Scientist: How does a small helical protein grip a surface that mixes water-loving carboxylates with greasy side chains? That is the problem posed by this site on a bacterial YgiT-type zinc finger domain-containing protein.

The target sequence is: MSTAIDRCDLCSGELVPGKTTLEIWREEQLVVIRDVPADVCVQCNEAYISSGVSERLDHFLIENEGHPPEQYLSVPQYSASQAMGES

The starting minibinder is: SIIELLERMVELVKKASGYEKFRAHQILKNIAREIIRLPKLSEEDKERARELLLEILAAGNDPFPDPEKNAGFDPELFDELARRARRRIAELQ

Co-folded model of the target and the binder:
Amino acid sequence: MSTAIDRCDLCSGELVPGKTTLEIWREEQLVVIRDVPADVCVQCNEAYISSGVSERLDHFLIENEGHPPEQYLSVPQYSASQAMGES
Amino acid sequence: SIIELLERMVELVKKASGYEKFRAHQILKNIAREIIRLPKLSEEDKERARELLLEILAAGNDPFPDPEKNAGFDPELFDELARRARRRIAELQ
Repeated sequence: MSTAIDRCDLCSGELVPGKTTLEIWREEQLVVIRDVPADVCVQCNEAYISSGVSERLDHFLIENEGHPPEQYLSVPQYSASQAMGES
Repeated sequence: SIIELLERMVELVKKASGYEKFRAHQILKNIAREIIRLPKLSEEDKERARELLLEILAAGNDPFPDPEKNAGFDPELFDELARRARRRIAELQ
């Protein structure tokens, strides 16, 4: 399936149809959307999401506020103070 | 000009964070990619648009919402600039 450009704009590698994962912060929450259709560079892995897909994701994020996700991820969070042992 | 519109959108996105940045960044990335492929655009303007696209790709997301940063981001202005850019893209096809 060819839906976009043949070459990566960053590194000129070949673009192939694939999937990407998006990590989006909304109101202090991290939202992860898996399996987003994209053209993915085989060389640098930059993903290019079409305007149509982007628009549908935007509508989903607006419309689906408060909808339960498929699952929740456990993500540890540290501050620089904690990591550096600030006393 | 279309390059001026793109430059203004890039500067606006730099002021955004969190979801606002994600939304605007995706729109801007797609617009910039369309611009660099316009057949009627001069080579000088194509090179400038390519530089801006690389800046967009390198910037990434700002993962945490920052109210002070977002106070400088006007989403209605960004959407207006995007609409004007899409019209200019259509004219230069």

Colleague: The structures and binding effects here are model predictions, so experiments could disagree. Each mutant is built on the best design so far, the baseline, and compared with it.

Scientist: Does L54V improve on the baseline's binding?

Colleague: No, predicted binding is on a par. Binder Leu54, in helix 3, rests against target Leu10, whereas the shorter valine only grazes Leu10 and Asp9. Binder Leu57 picks up target Tyr48, which may compensate. The baseline stays.

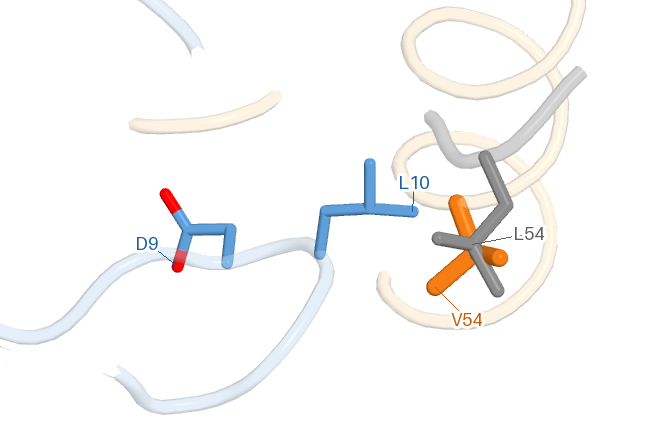
L54V is shown near target Asp9 and Leu10, with the old side chain gray, the new one orange and target residues blue. In every panel, a dashed line is a polar contact in that particular model; some don't hold up in repeat predictions, and the text doesn't count them.

Scientist: Is F64P likely to harm binding?

Colleague: No, it is predicted to help, and it becomes the baseline. Both residues at this loop position lie against target Trp25, but proline restricts the backbone and may steady the loop. Elsewhere, binder Arg37 gains a salt bridge to target Asp6 and a hydrogen bond to the Arg7 backbone, while binder Lys29 lets go of target Glu46, Ala47 and Tyr48.

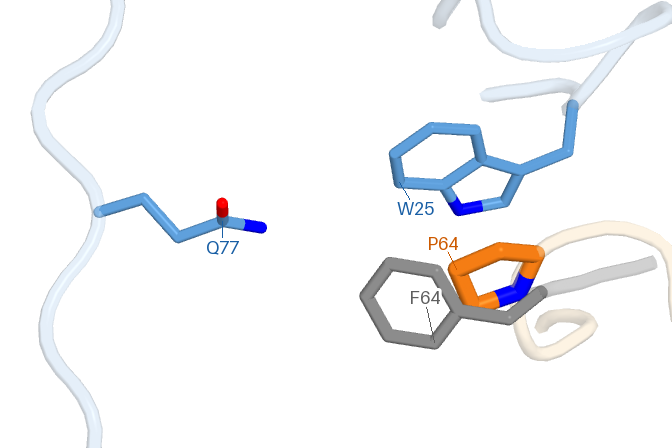
F64P is shown with target Trp25 and Gln77.

Scientist: Does L57V+D62Y tighten or loosen the modelled complex?

Colleague: Neither, so the baseline stays. In helix 3, valine keeps leucine's contacts with target Leu10 and Glu46. In the loop, Asp62's backbone hydrogen bond to target Trp25 gives way to a glancing contact from tyrosine. Binder Lys29 regains its former partners, so gains and losses may cancel.

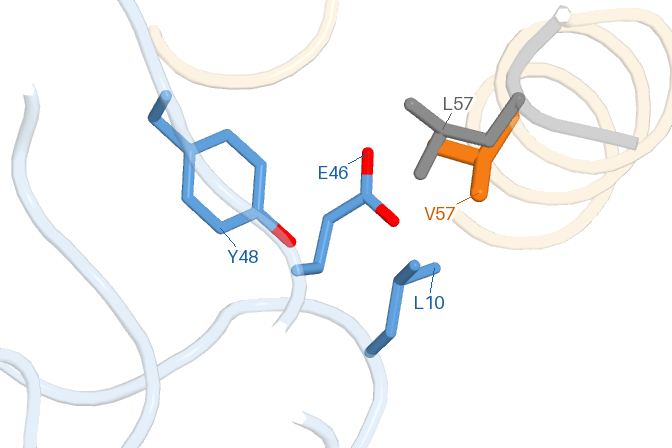
L57V is shown with target Leu10, Glu46 and Tyr48.

Scientist: Does F22V+L53I leave affinity intact?

Colleague: No, predicted affinity drops sharply. Binder Phe22, in helix 2, sits against target Leu22 and Ile24, and binder Leu53, in helix 3, against target Leu10. The mutant cannot be placed reliably on the target. Lost hydrophobic packing is plausible, but either change could be responsible.

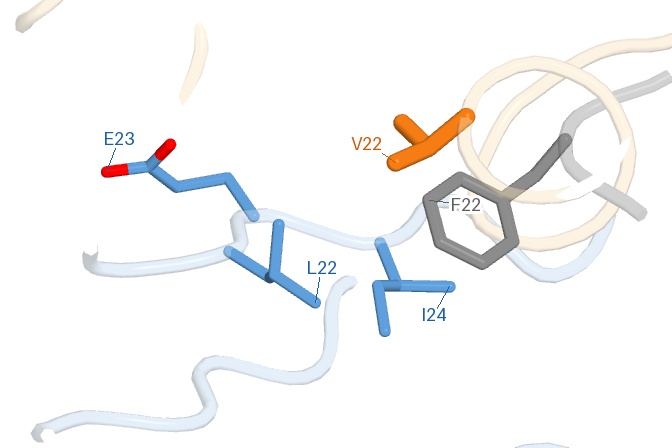
F22V is shown with target Leu22, Glu23 and Ile24.

Scientist: Does F22L alone bind better than the baseline?

Colleague: No, predicted binding declines steeply, and no dependable bound arrangement emerges. Leucine is still hydrophobic, so the patch at target Leu22 and Ile24 seems to need the size or flat face of the phenylalanine ring.

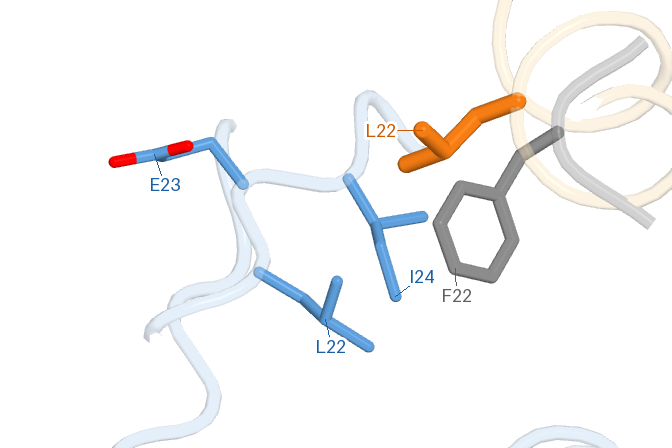
F22L is shown with target Leu22, Glu23 and Ile24.

Scientist: Is R23Y+N61L likely to be harmful?

Colleague: Yes, the predicted harm is large. Binder Arg23, in helix 2, forms a salt bridge with target Asp58, and the loop's Asn61 hydrogen-bonds to target Glu23. Tyrosine lacks the charge and leucine's side chain cannot hydrogen-bond, but the mutant's placement is uncertain and the effects cannot be separated.

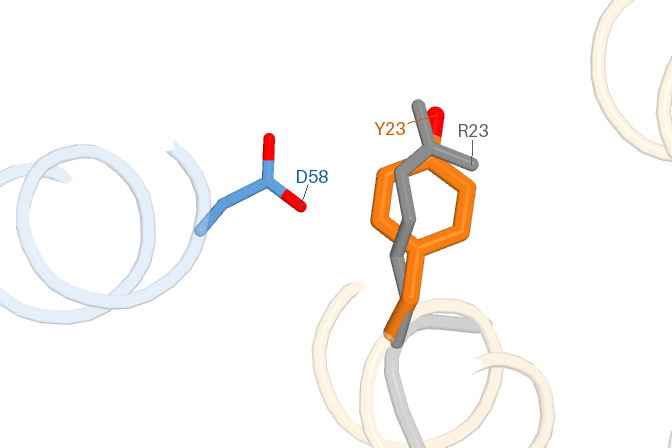
R23Y is shown with target Asp58.

Scientist: In the model, does Y19H+P64K tighten or loosen the complex?

Colleague: It loosens it. Binder Tyr19, in helix 2, makes a backbone-to-backbone hydrogen bond with target Trp25. Histidine loses this, though it still bonds to target Asp58 and touches Leu61. Binder Lys64 stays on Trp25 and adds a salt bridge to target Glu28. Losing the backbone bond or proline's stiffness may outweigh that gain.

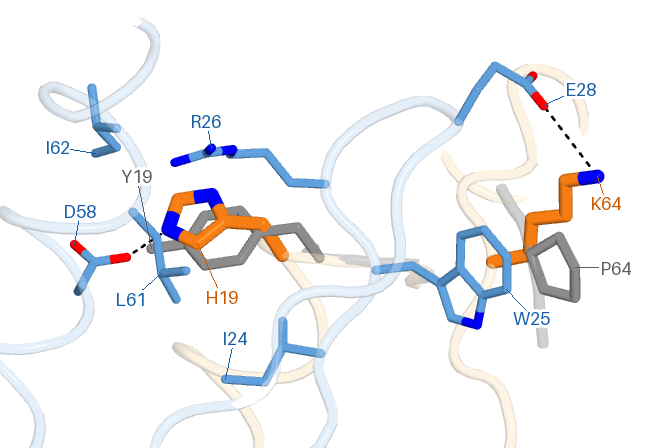
Y19H+P64K is shown with target residues including Trp25, Glu28, Asp58 and Leu61.

Scientist: Is affinity unchanged by Y19V+D62Y?

Colleague: No, predicted affinity actually increases, and both changes join the baseline. Binder Val19 gives up the hydrogen bond to target Asp58 but keeps the backbone bond to Trp25 and nestles against Arg26 and Leu61. Binder Tyr62 bonds to the Trp25 backbone and adds packing on target Ile24, while binder Phe22 gains target Leu57. Nonpolar packing may more than repay the lost polar contacts, which include binder Arg23's salt bridge. Neither change is isolated here.

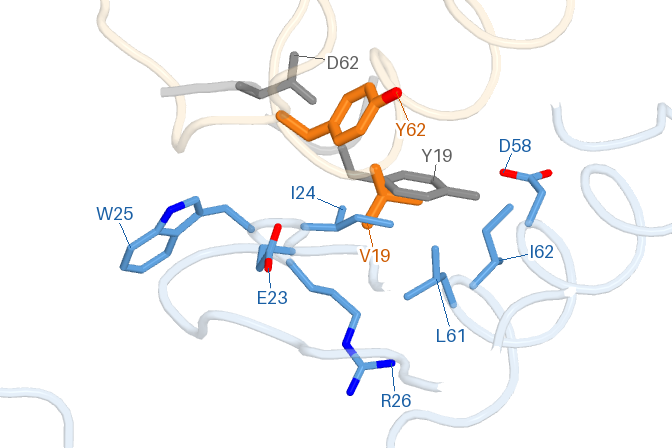
Y19V+D62Y is shown with target residues including Ile24, Trp25, Arg26 and Leu61.

Scientist: Does P65K improve binding over this baseline?

Colleague: No, predicted binding declines greatly. The loop's Pro65 only brushes target Glu27, and lysine finds no lasting partner. Binder Ile36 also loses touch with target Asp9. These contacts hardly explain so large a loss; perhaps proline holds the loop in shape.

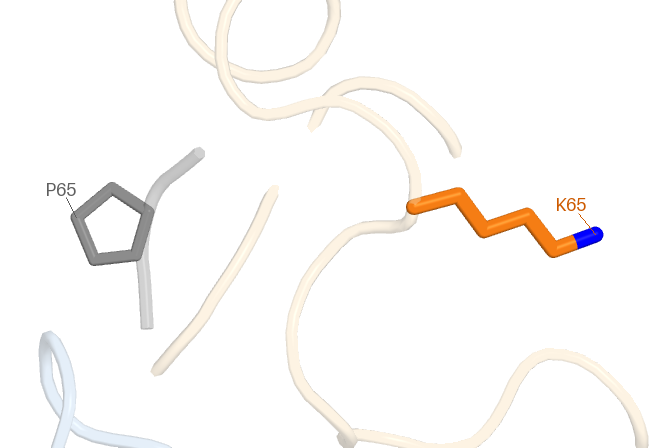
P65K is shown with the old binder laid onto the new pose and no target residue close enough to draw.

Scientist: Would N30H be expected to hurt binding?

Colleague: Yes, severely, according to the prediction. Binder Asn30, in helix 2, lightly touches target Ile49, Ser50 and Ser51. With histidine there is no trustworthy bound structure. Its ring may be too bulky for the space beside that stretch.

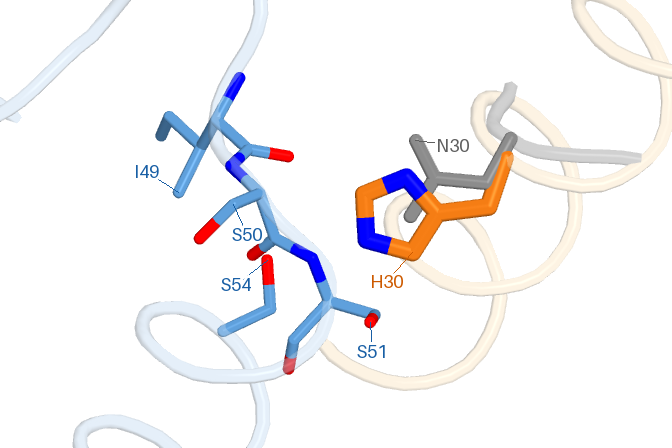
N30H is laid onto the earlier design's pose, beside target Ile49, Ser50, Ser51 and Ser54.

Scientist: Does L54R+L57V make the modelled complex tighter or looser?

Colleague: Tighter, and both changes carry forward. Binder Arg54 only skims target Leu10, where leucine sat firmly, and Val57 keeps the contacts with target Leu10 and Glu46. Binder Lys29 now leans on Glu46, and binder Pro65 on target Glu27. Arginine's charge may suit this acidic neighborhood, although it forms no salt bridge to the target.

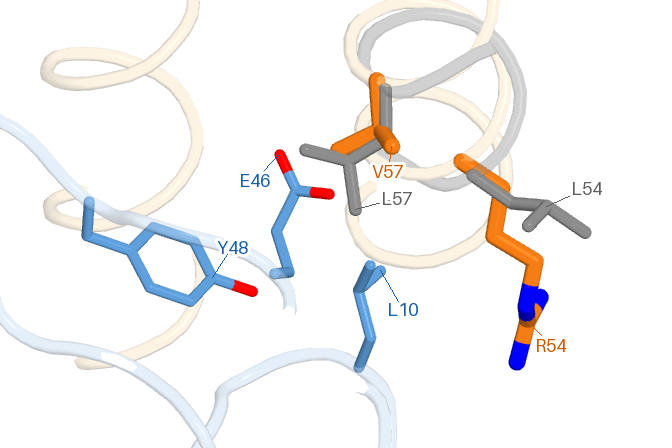
L54R+L57V is shown with target Leu10, Glu46 and Tyr48.

Scientist: Does F22L+N30F preserve affinity?

Colleague: No, computed affinity falls a long way, and the binder has no convincing placement. Its Phe22 ring covers target Leu22, Ile24, Leu57 and Leu61 in the baseline, while its Asn30 skirts target Ile49 to Ser51. F22L is very damaging alone on an earlier baseline, so the share due to N30F is unclear.

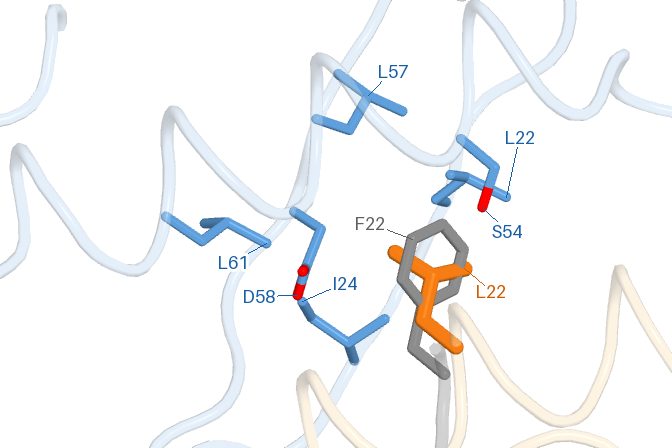
F22L is shown with target residues including Leu22, Ile24, Leu57 and Leu61.

Scientist: Compared with the baseline, does R48K+V57L bind better?

Colleague: No, predicted binding declines. Neither arginine nor lysine at binder position 48, in helix 3, holds onto the target. Binder Leu57 meets target Leu10 and Glu46 as valine does, but packing is lost between binder Lys29 and Glu46, and between binder Leu53 and target Asp9. The larger leucine may nudge its neighbors in this setting, though R48K could contribute.

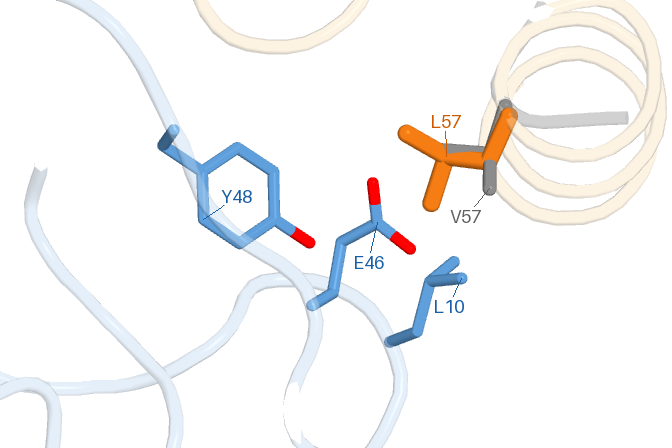
V57L is shown with target Leu10, Glu46 and Tyr48.

Scientist: Is N30Q+L53S likely to do harm?

Colleague: Yes, a great deal in the model. Binder Gln30 makes fuller contact with target Ser51 than asparagine does, but binder Ser53 scarcely reaches target Asp9 and Leu10, which leucine covers. Losing that cover is a plausible cost, and the longer glutamine may be another.

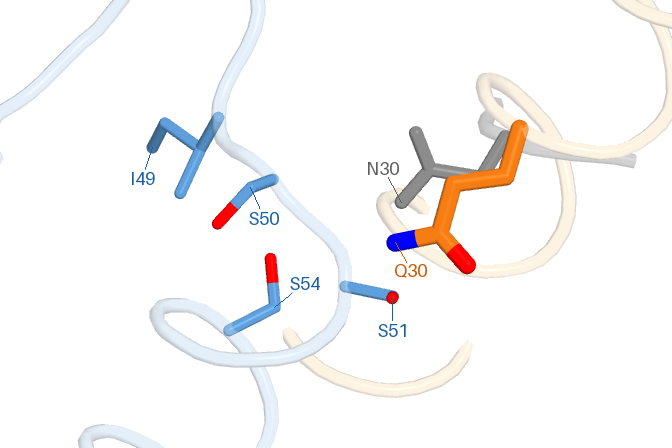
N30Q is shown with target Ile49, Ser50, Ser51 and Ser54.

Scientist: Does V19E+L53G tighten or loosen the computed complex?

Colleague: It loosens it drastically, leaving no reliable bound geometry. Glutamate puts a charge where binder Val19 meets target Arg26 and Leu61. Glycine removes the side chain lying on target Asp9 and Leu10, and tends to destabilize helices. Either could explain the loss.

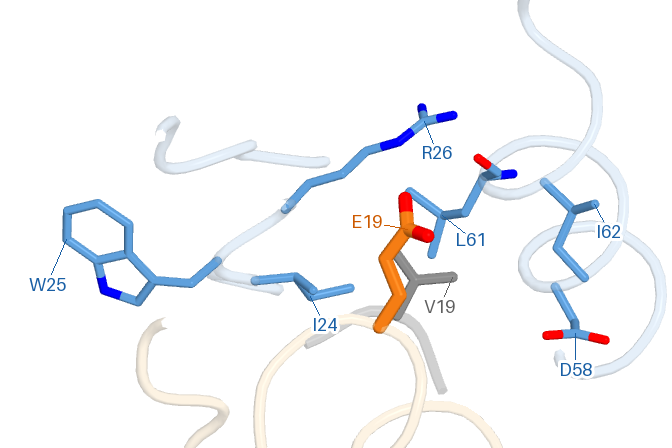
V19E is shown with target residues including Trp25, Arg26, Asp58 and Leu61.

Scientist: Does affinity stay intact with R33E+I36V?

Colleague: No, predicted affinity plunges, and the binder sits differently. In helix 2, Arg33 forms a salt bridge with target Asp9 and lies against Tyr48, while binder Ile36 also touches Asp9. Afterward, Glu33 merely grazes target Leu10 and Val36 has no stable contact. Repulsion between glutamate and Asp9 is a reasonable inference, though the charge reversal is not isolated.

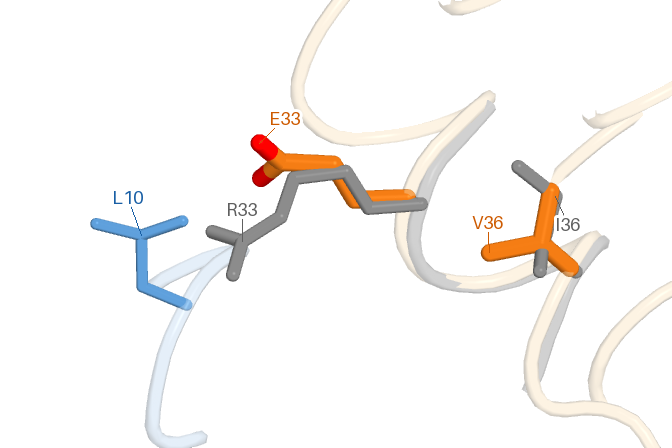
R33E+I36V is shown near target Leu10, with the old binder laid onto the new pose.

Scientist: Does N30M+Y62E improve on the baseline?

Colleague: No, predicted binding is far weaker. Binder Met30 presses on target Ser51, which asparagine only brushes. Binder Glu62 loses tyrosine's packing on target Ile24 and its backbone bond with Trp25. Both that loss and the added length at position 30 may matter.

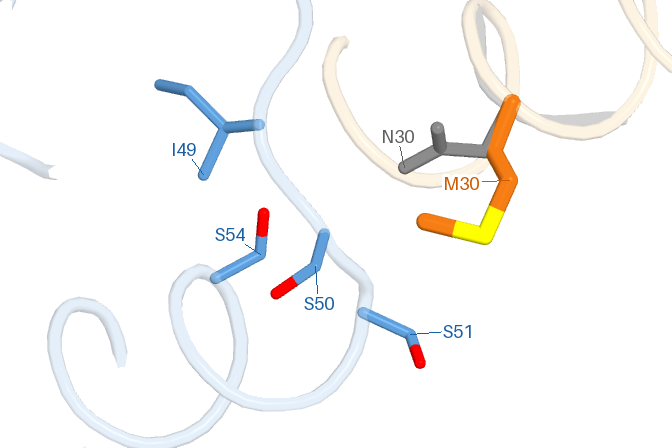
N30M is shown with target Ile49, Ser50, Ser51 and Ser54.

Scientist: Which design comes out best overall?

Colleague: The one carrying Y19V+L54R+L57V+D62Y+F64P. It is predicted to bind far better than the start, with a confidently modelled interface.

Its sequence is: SIIELLERMVELVKKASGVEKFRAHQILKNIAREIIRLPKLSEEDKERARELLREIVAAGNYPPPDPEKNAGFDPELFDELARRARRRIAELQ

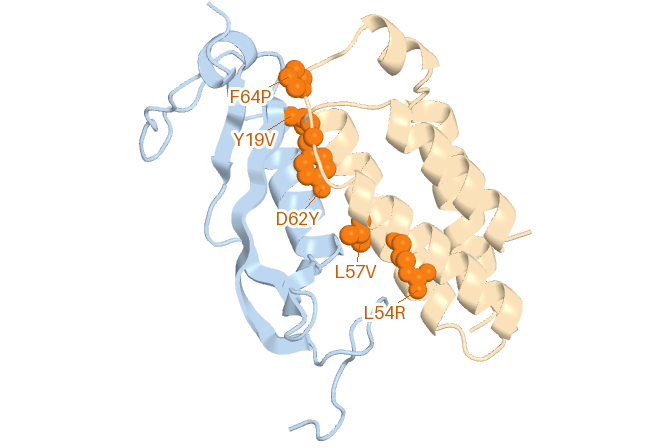
The whole final complex is shown with the target pale blue, the binder pale orange and side chains that differ from the start as orange spheres.

Scientist: So what does this target want from a binder?

Colleague: At the hydrophobic patch of target Leu22, Ile24, Leu57 and Leu61, the predictions favor the aromatic ring of binder Phe22. Beside it, binder Val19 and Tyr62 combine packing with backbone hydrogen bonds to target Trp25, and prolines suit loop positions 64 and 65.

At the acidic region, they favor positive charge: binder Lys29 for target Glu46, binder Arg33 for target Asp9, and binder Arg37 for target Asp6 and Asp9. Target Leu10 is covered by the binder's nonpolar Leu53 and compact Val57, the latter favored together with Arg54.

They argue against shrinking binder Phe22, putting lysine in place of Pro65, or enlarging Asn30, since every mutant with a bigger residue there fares far worse. On evidence from paired changes only, they also discourage glutamate at binder positions 19, 33 and 62, tiny residues at 53, and replacing Arg23 and Asn61 together. As Asn30 and Pro65 suggest, a light contact does not mean a position is free to change.